Q: What are the two sequences?

A: The target is a bacterial toxin: MKSKIIYRFDPEKNTLLINKRGISFEEIISILEATGPIDVISHPNIKKYPKQEMYVIEIDSYIYLVPFVREKNSIFLKTVFPSRKATKKYLSEVIKYV

The starting binder is a nanobody: EVQLLESGGGLVQPGGSLRLSCAASGRTSSIYVMGWFRQAPGKGREFVATIGVRYGRTYYGDSVKGRFTISRDNSKNTAYLQMNSLRAEDTAVYYCAAALYPWGPGRSPDEYDYWGQGTQVTVSS

This is the structural model for those sequences.
């Protein structure tokens, strides 16, 4: 069988994300390979990121957005950030805040 | 490898309905998304509808919203396109497509890795 898509990232950014959020690109890739994203959406800042799209993923009942760019045979992951707005949109019917 | 087989095309009067089917075989457990595109003579492939396999999220082209419905039977690895209120401008060859990876939102032909041979839909007065 043909091999999977290759996901790439900046190792220095990965270290920053681990330190800042406790989330690694390796964890994100594991989710993408296991289930795929819930959705793929356009970056809300079209002026600054006009061609950038983002994966919508769930981690521990919260939504994270993963900006990426497509390369020929790979996908480059730019960063990961949580989104309260996306959590409300994608998970609000299931999640109750105390 | 994935093979896609479309069926259900034909000749129909304006205002009529057709249901297209796309049966997938081969590496079907790896399919991330399936979609329908159409091509009229002398034009490029136009996005019609897309459906995600795991979560069932759907998106439609502006020209077909409210008239067409995409669905999928995961147990049969088959996508369906229910086409209602058909118009002459819906006349085209309809292609089923599938992708194994989330290349994008599923609205562009370059995001799909596998294509069927197409089925003709003709809407004539």
């Amino acid at each position: 069988m043909k091999s999977k898509i290759i996901y790439r990232f900046d190792p220095e950014k990965n270290t920053l994300l681990i330190n800042k959020r406790g989330i690694s690109f390796e964890e994100i890739i594991s989710i993408l390979e296991a289930t795929g994203p819930i959705d793929v959406i356009s970056h809300p800042n079209i002026k600054k990121y006009p061609k950038q799209e983002m994966y919508v993923i769930e981690i521990d009942s919260y939504i994270y957005l993963v900006p990426f760019v497509r390369e020929k045979n790979s996908i480059f992951l730019k960063t990961v950030f949580p989104s309260r707005k996306a959590t409300k949109k994608y998970l609000s019917e299931v999640i109750k805040y105390v | 490898e994935v093979q896609l087989l479309e069926s259900g095309g034909g000749l129909v009067q304006p205002g009529g309905s057709l249901r297209l089917s796309c049966a997938a075989s081969g590496r079907t457990s790896s399919i991330y998304v399936m979609g329908w595109f159409r091509q009229a003579p002398g034009k490029g492939r136009e996005f019609v509808a897309t459906i995600g396999v795991r979560y069932g999220r759907t998106y439609y082209g502006d020209s077909v919203k409210g008239r067409f419905t995409i669905s999928r039977d995961n147990s049969k690895n088959t996508a369906y396109l229910q086409m209602n209120s058909l118009r002459a401008e819906d006349t085209a060859v309809y292609y089923c497509a599938a992708a194994l990876y989330p290349w994008g939102p599923g609205r562009s032909p370059d995001e799909y890795d596998y294509w069927g041979q197409g089925t003709q839909v003709t809407v004539s007065s």

Numbering is sequential along each chain, rather than by an antibody scheme. Every structure and every effect on binding described here is computed, not measured.

Q: Where does the nanobody sit?

A: CDR1 and CDR2 meet the target's stretch from Thr35 to Asp39, with CDR2 also reaching its helical Tyr90. CDR3 covers target strand residues including Val40, Glu53, Tyr55, Arg70 and Ile75. Each candidate mutates the parent, meaning the best binder so far.

Q: What does G52S/S108E do?

A: Neither Gly52 in CDR2 nor Ser108 in CDR3 steadily touches the target. The pair is predicted to boost binding and becomes the parent. The new residues make no steady contact either, but binder Asp110 trades a backbone hydrogen bond with target Arg70 for a salt bridge. Any benefit seems indirect and cannot be assigned to either mutation.

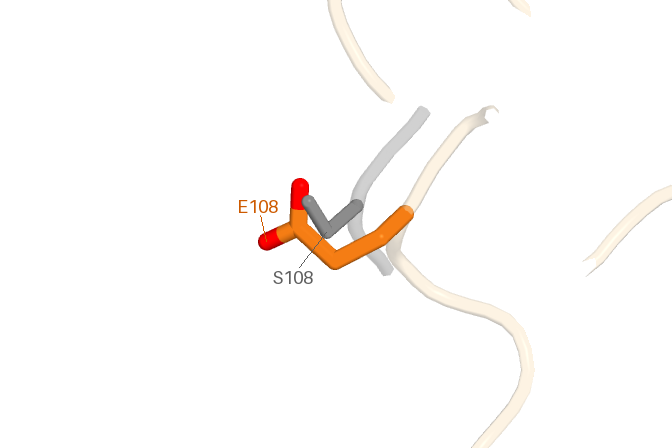
The S108E site has no target residue near enough to draw; close-ups show old side chains in gray, new ones in orange and target residues in blue. Here and below, any dashes link polar atoms that lie close in one sampled model; the description keeps to bonds found in a majority of the models.

Q: And Y59L/W103E?

A: Tyr59 in CDR2 hydrogen-bonds to target Asp39, while Trp103 in CDR3 lies against target residues including Ile5, Arg70 and Ile75. This candidate is computed to be very unfavorable, with no reliable placement. Replacing a broad ring with a charge in partly nonpolar surroundings may be costly, though the mutations are not separated.

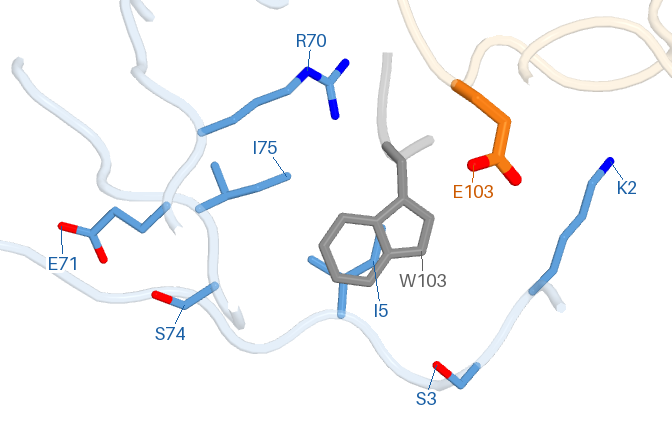
W103E is shown with target residues including Ile5, Arg70 and Ile75.

Q: What about P105K?

A: Pro105 in CDR3 rests on target Val40 and Glu53. Lysine is predicted to boost binding greatly and is carried forward. It keeps both contacts and adds a hydrogen bond to target Ser42. Its long chain probably suits the valine, and its positive charge the nearby glutamate.

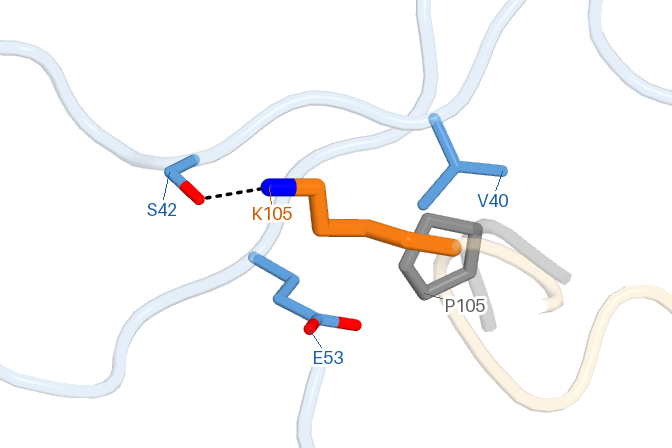
P105K is shown with target Val40, Ser42 and Glu53.

Q: How does P102K/D110N fare?

A: In CDR3, Pro102 sits against target Pro37 and Tyr55, with a backbone hydrogen bond to that tyrosine, and Asp110 now has one to target Arg70. The pair is predicted to diminish binding sharply. No dependable complex emerges, and either mutation could be responsible.

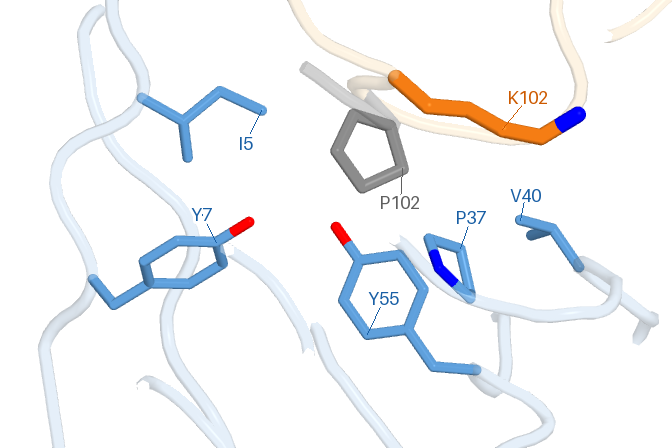
P102K is shown with target residues including Pro37, Val40 and Tyr55.

Q: And P102W alone?

A: This replaces the same proline against target Pro37 and Tyr55. It is predicted to be very harmful, leaving the binding position uncertain. Proline's compact ring may both fit this spot and set the loop's shape.

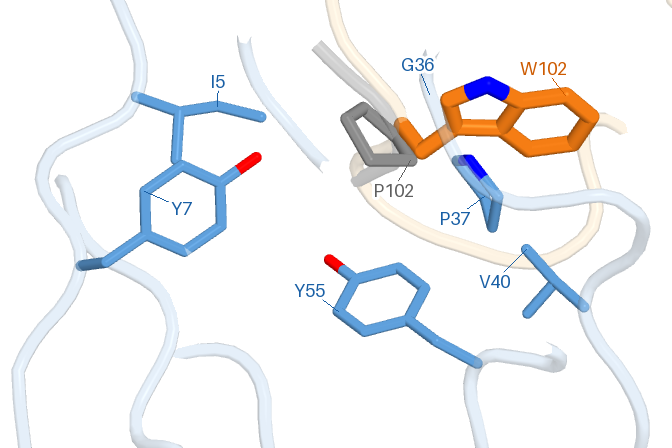
P102W is shown with target residues including Tyr7, Pro37 and Tyr55.

Q: What happens with Y55N/Y101L?

A: The binder's Tyr55, in CDR2, covers target Pro37 and Ile38, and Tyr101 in CDR3 touches target Ile6. The result is computed to be strongly unfavorable. The nanobody shifts, with Asn55 hydrogen-bonding to target Asp39 and the Ile38 backbone, and Leu101 meeting target Lys4 and Ile5. The new bonds apparently cannot replace the lost aromatic contacts.

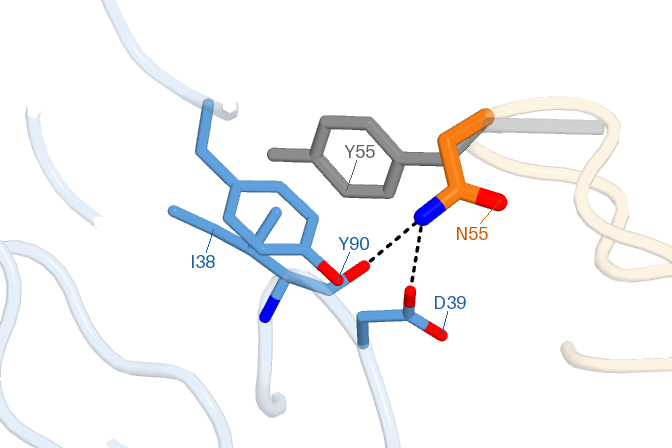
Y55N is shown with target Ile38, Asp39 and Tyr90, the old binder laid onto the new pose.

Q: What about R54S/Y55I?

A: Arg54 in CDR2 leans on target Thr35 and Tyr97, beside the binder tyrosine covering target Pro37 and Ile38. A large loss of binding is predicted. In a shifted pose, Ser54 bonds to the target's Ile38 backbone and Ile55 touches its Ile38, Asp39 and Tyr90. Binder Arg57 loses its salt bridge to target Glu93 and nears the like-charged Lys89, which may contribute.

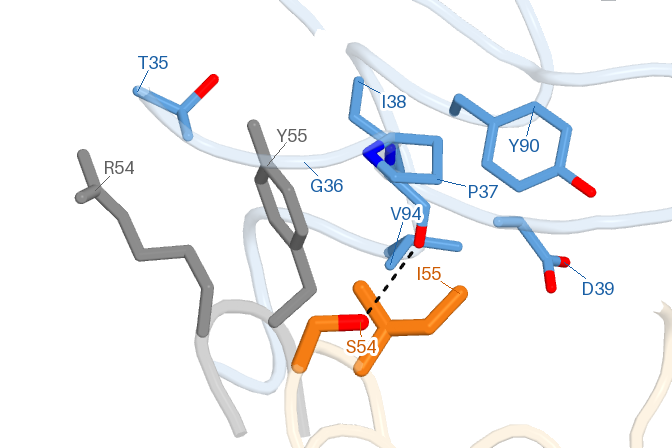
R54S/Y55I is shown with target residues including Thr35, Pro37, Ile38 and Tyr90.

Q: And P102G/D110E?

A: These replace the proline against target Pro37 and Tyr55 and the aspartate bonded to target Arg70. The combination is predicted to be very harmful, and its placement is unresolved. Glycine could loosen the loop, although the glutamate's share is unknown.

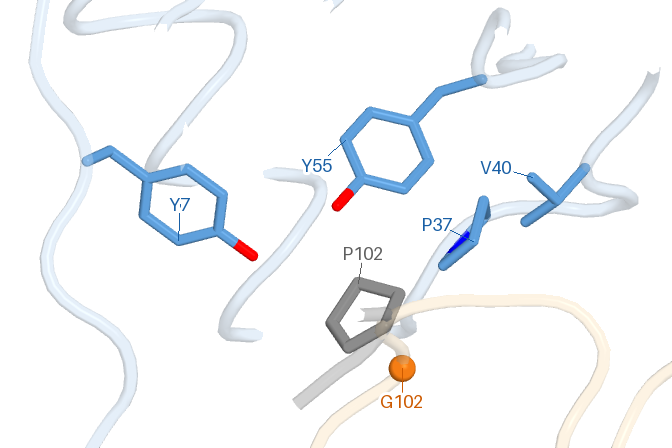
P102G is shown with target Tyr7, Pro37, Val40 and Tyr55.

Q: How does Y59M/Y101R do?

A: Binder Tyr59 bonds to target Asp39, and binder Tyr101 contacts target Ile6. Changing both is predicted to diminish binding greatly. The pose moves, Met59 has no steady partner, and Arg101 meets target Ile5. A charge may be poorly suited to those isoleucines.

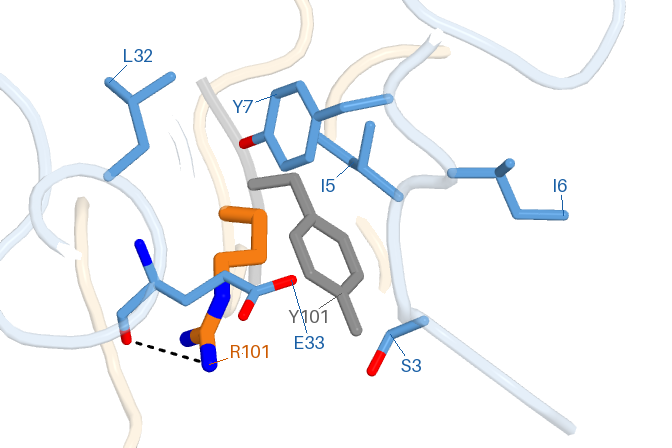
Y101R is shown with target residues including Ile5, Ile6 and Tyr7.

Q: What does Y32R do?

A: Tyr32 in CDR1 lies over target Gly36 and Pro37. Arginine is computed to be highly unfavorable and yields no trustworthy pose. An aromatic face probably suits this glycine-proline loop better than a flexible, charged chain.

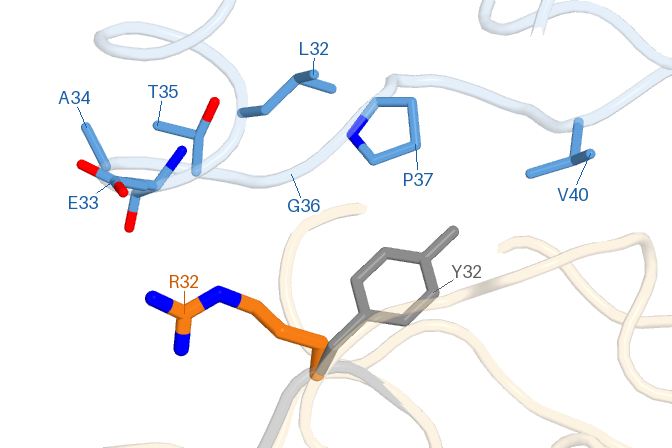
Y32R is shown near target Thr35, Gly36 and Pro37, the variant laid onto the earlier design's pose.

Q: And Y59S?

A: It removes the binder tyrosine that bonds to target Asp39. This is predicted to be harmless, with about the same binding, and the parent stays. Ser59 makes no steady contact, so that bond seems dispensable. This points toward W103E and Y101R in the earlier pairs, without proving them responsible.

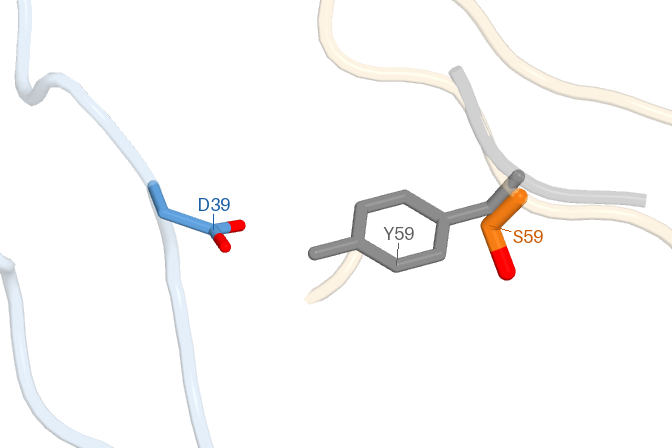
Y59S is shown with target Asp39.

Q: What about R57N?

A: Arg57 in CDR2 touches target Tyr90 and forms salt bridges with target Asp39 and Glu93. Asparagine is predicted to diminish binding severely. It bonds to the target's Ile38 backbone instead, probably lacking the reach and charge to engage both acids.

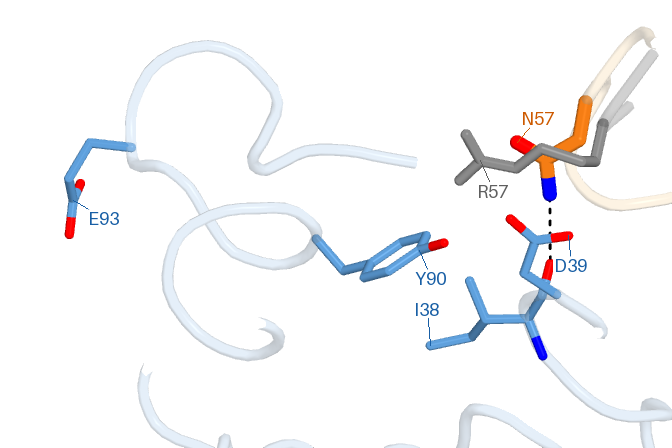
R57N is shown with target Ile38, Asp39, Tyr90 and Glu93.

Q: How does Y55T/D110W fare?

A: Binder Tyr55 covers target Pro37 and Ile38, and binder Asp110 bonds to target Arg70. The pair is computed to be very unfavorable. Thr55 bonds to the target's Ile38 backbone, while Trp110 meets its Lys2 and Arg70. As with the other replacements of binder Tyr55, the pose shifts, suggesting that the ring helps position the nanobody.

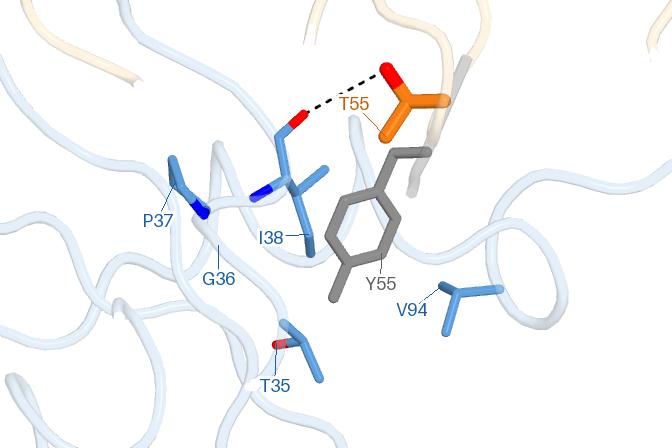
Y55T is shown with target residues including Thr35, Pro37 and Ile38.

Q: And R54Q/Y59H?

A: Binder Arg54 touches target Thr35 and Tyr97, and binder Tyr59 bonds to target Asp39. Together the mutations are predicted to be helpful, giving a new parent. Gln54 keeps the Thr35 contact and His59 the Asp39 bond. The contacts do not explain the gain or show which mutation supplies it.

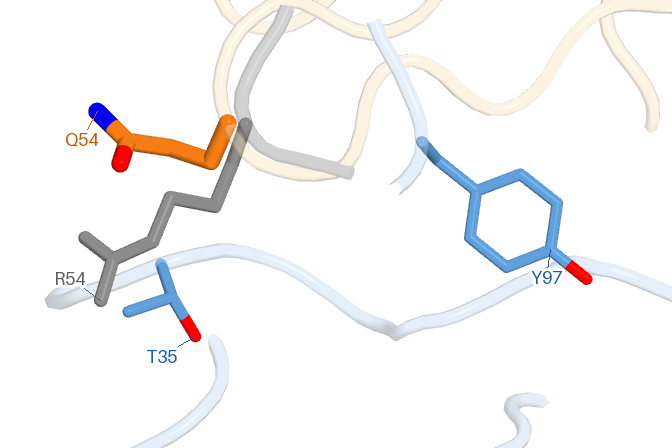
R54Q is shown with target Thr35 and Tyr97.

Q: What does G104I do?

A: Gly104 in CDR3 only grazes target Val40, Glu53 and Phe68. Isoleucine is predicted to be very harmful, with no well-defined complex. There may be no room for a side chain, or the loop may need glycine's backbone freedom.

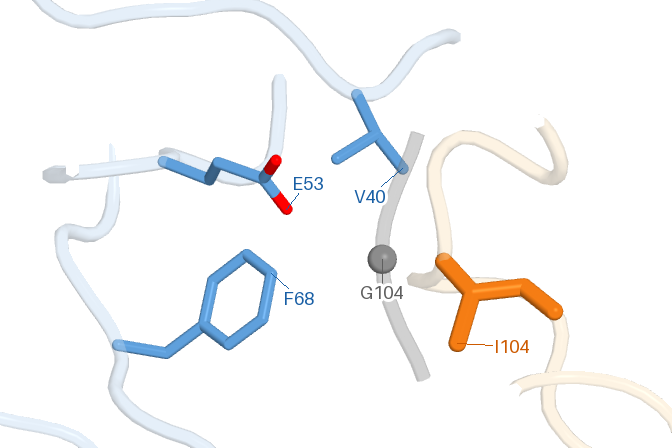
G104I is shown with target Val40, Glu53 and Phe68, the variant laid onto the earlier design's pose.

Q: What about K105P?

A: Binder Lys105 rests on target Val40 and Glu53, with a hydrogen bond to Ser42 and a backbone one to Glu53. Restoring proline is predicted to diminish binding markedly. Both bonds vanish while the surface contacts remain, so the polar interactions probably account for lysine's advantage.

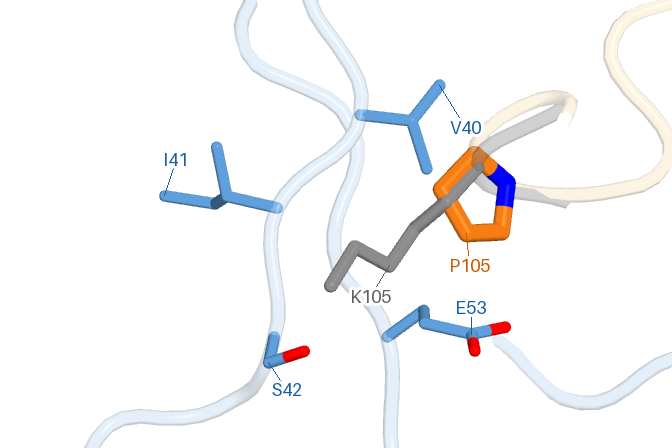
K105P is shown with target Val40, Ile41, Ser42 and Glu53.

Q: And R57Q/G104A?

A: In this parent, Arg57 touches target Asp39 and Tyr90 and pairs with Glu93, while binder Gly104 skims target Val40, Glu53 and Phe68. The candidate is computed to be strongly unfavorable and cannot be placed reliably. Both positions also fare poorly when changed singly, so either mutation may contribute.

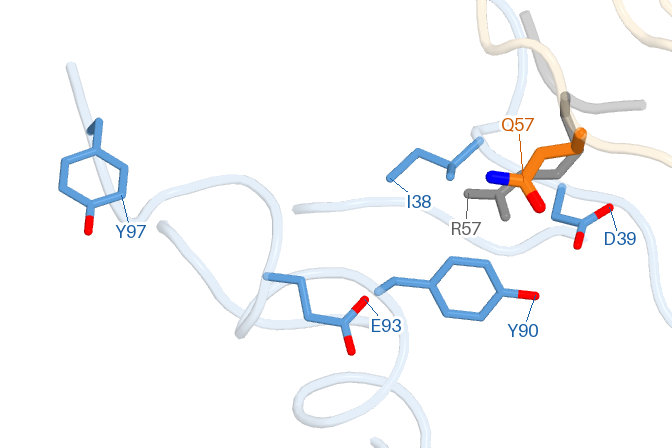
R57Q is shown with target residues including Asp39, Tyr90 and Glu93.

Q: Which design is best overall?

A: The one carrying G52S/R54Q/Y59H/P105K/S108E, which has a confidently modelled interface and is predicted to bind far better than the start: EVQLLESGGGLVQPGGSLRLSCAASGRTSSIYVMGWFRQAPGKGREFVATISVQYGRTHYGDSVKGRFTISRDNSKNTAYLQMNSLRAEDTAVYYCAAALYPWGKGREPDEYDYWGQGTQVTVSS

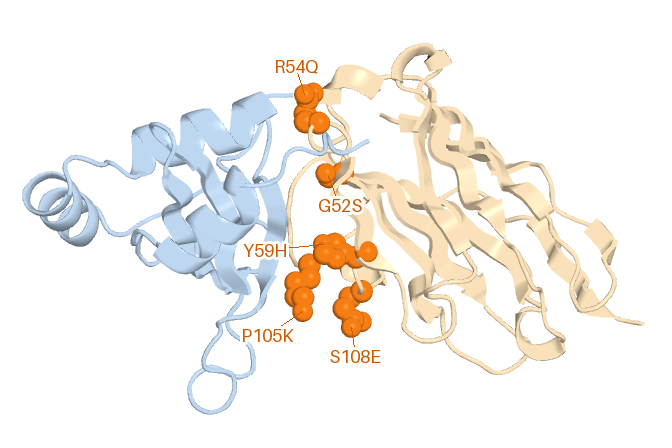
The final complex shows the target in pale blue, the binder in pale orange and side chains that differ from the start as orange spheres.

Q: What does this target want from a binder?

A: The predictions favor lysine at binder position 105, reaching target Ser42 and Glu53, and arginine at 57, near target Asp39 and Glu93. They favor tyrosine at 32 over the target's Gly36 and Pro37, and compact Pro102 and Gly104 in CDR3. The binder's Tyr55, Tyr101, Trp103 and Asp110 also look worth keeping, though they change only in pairs. Position 59 accepts serine or histidine, and glutamine suits 54 alongside His59.

The predictions argue against bulk at 102 or 104, removing the positive charge at 57 or 105, and trading the interface's central aromatic rings for small or charged side chains, even where new hydrogen bonds appear.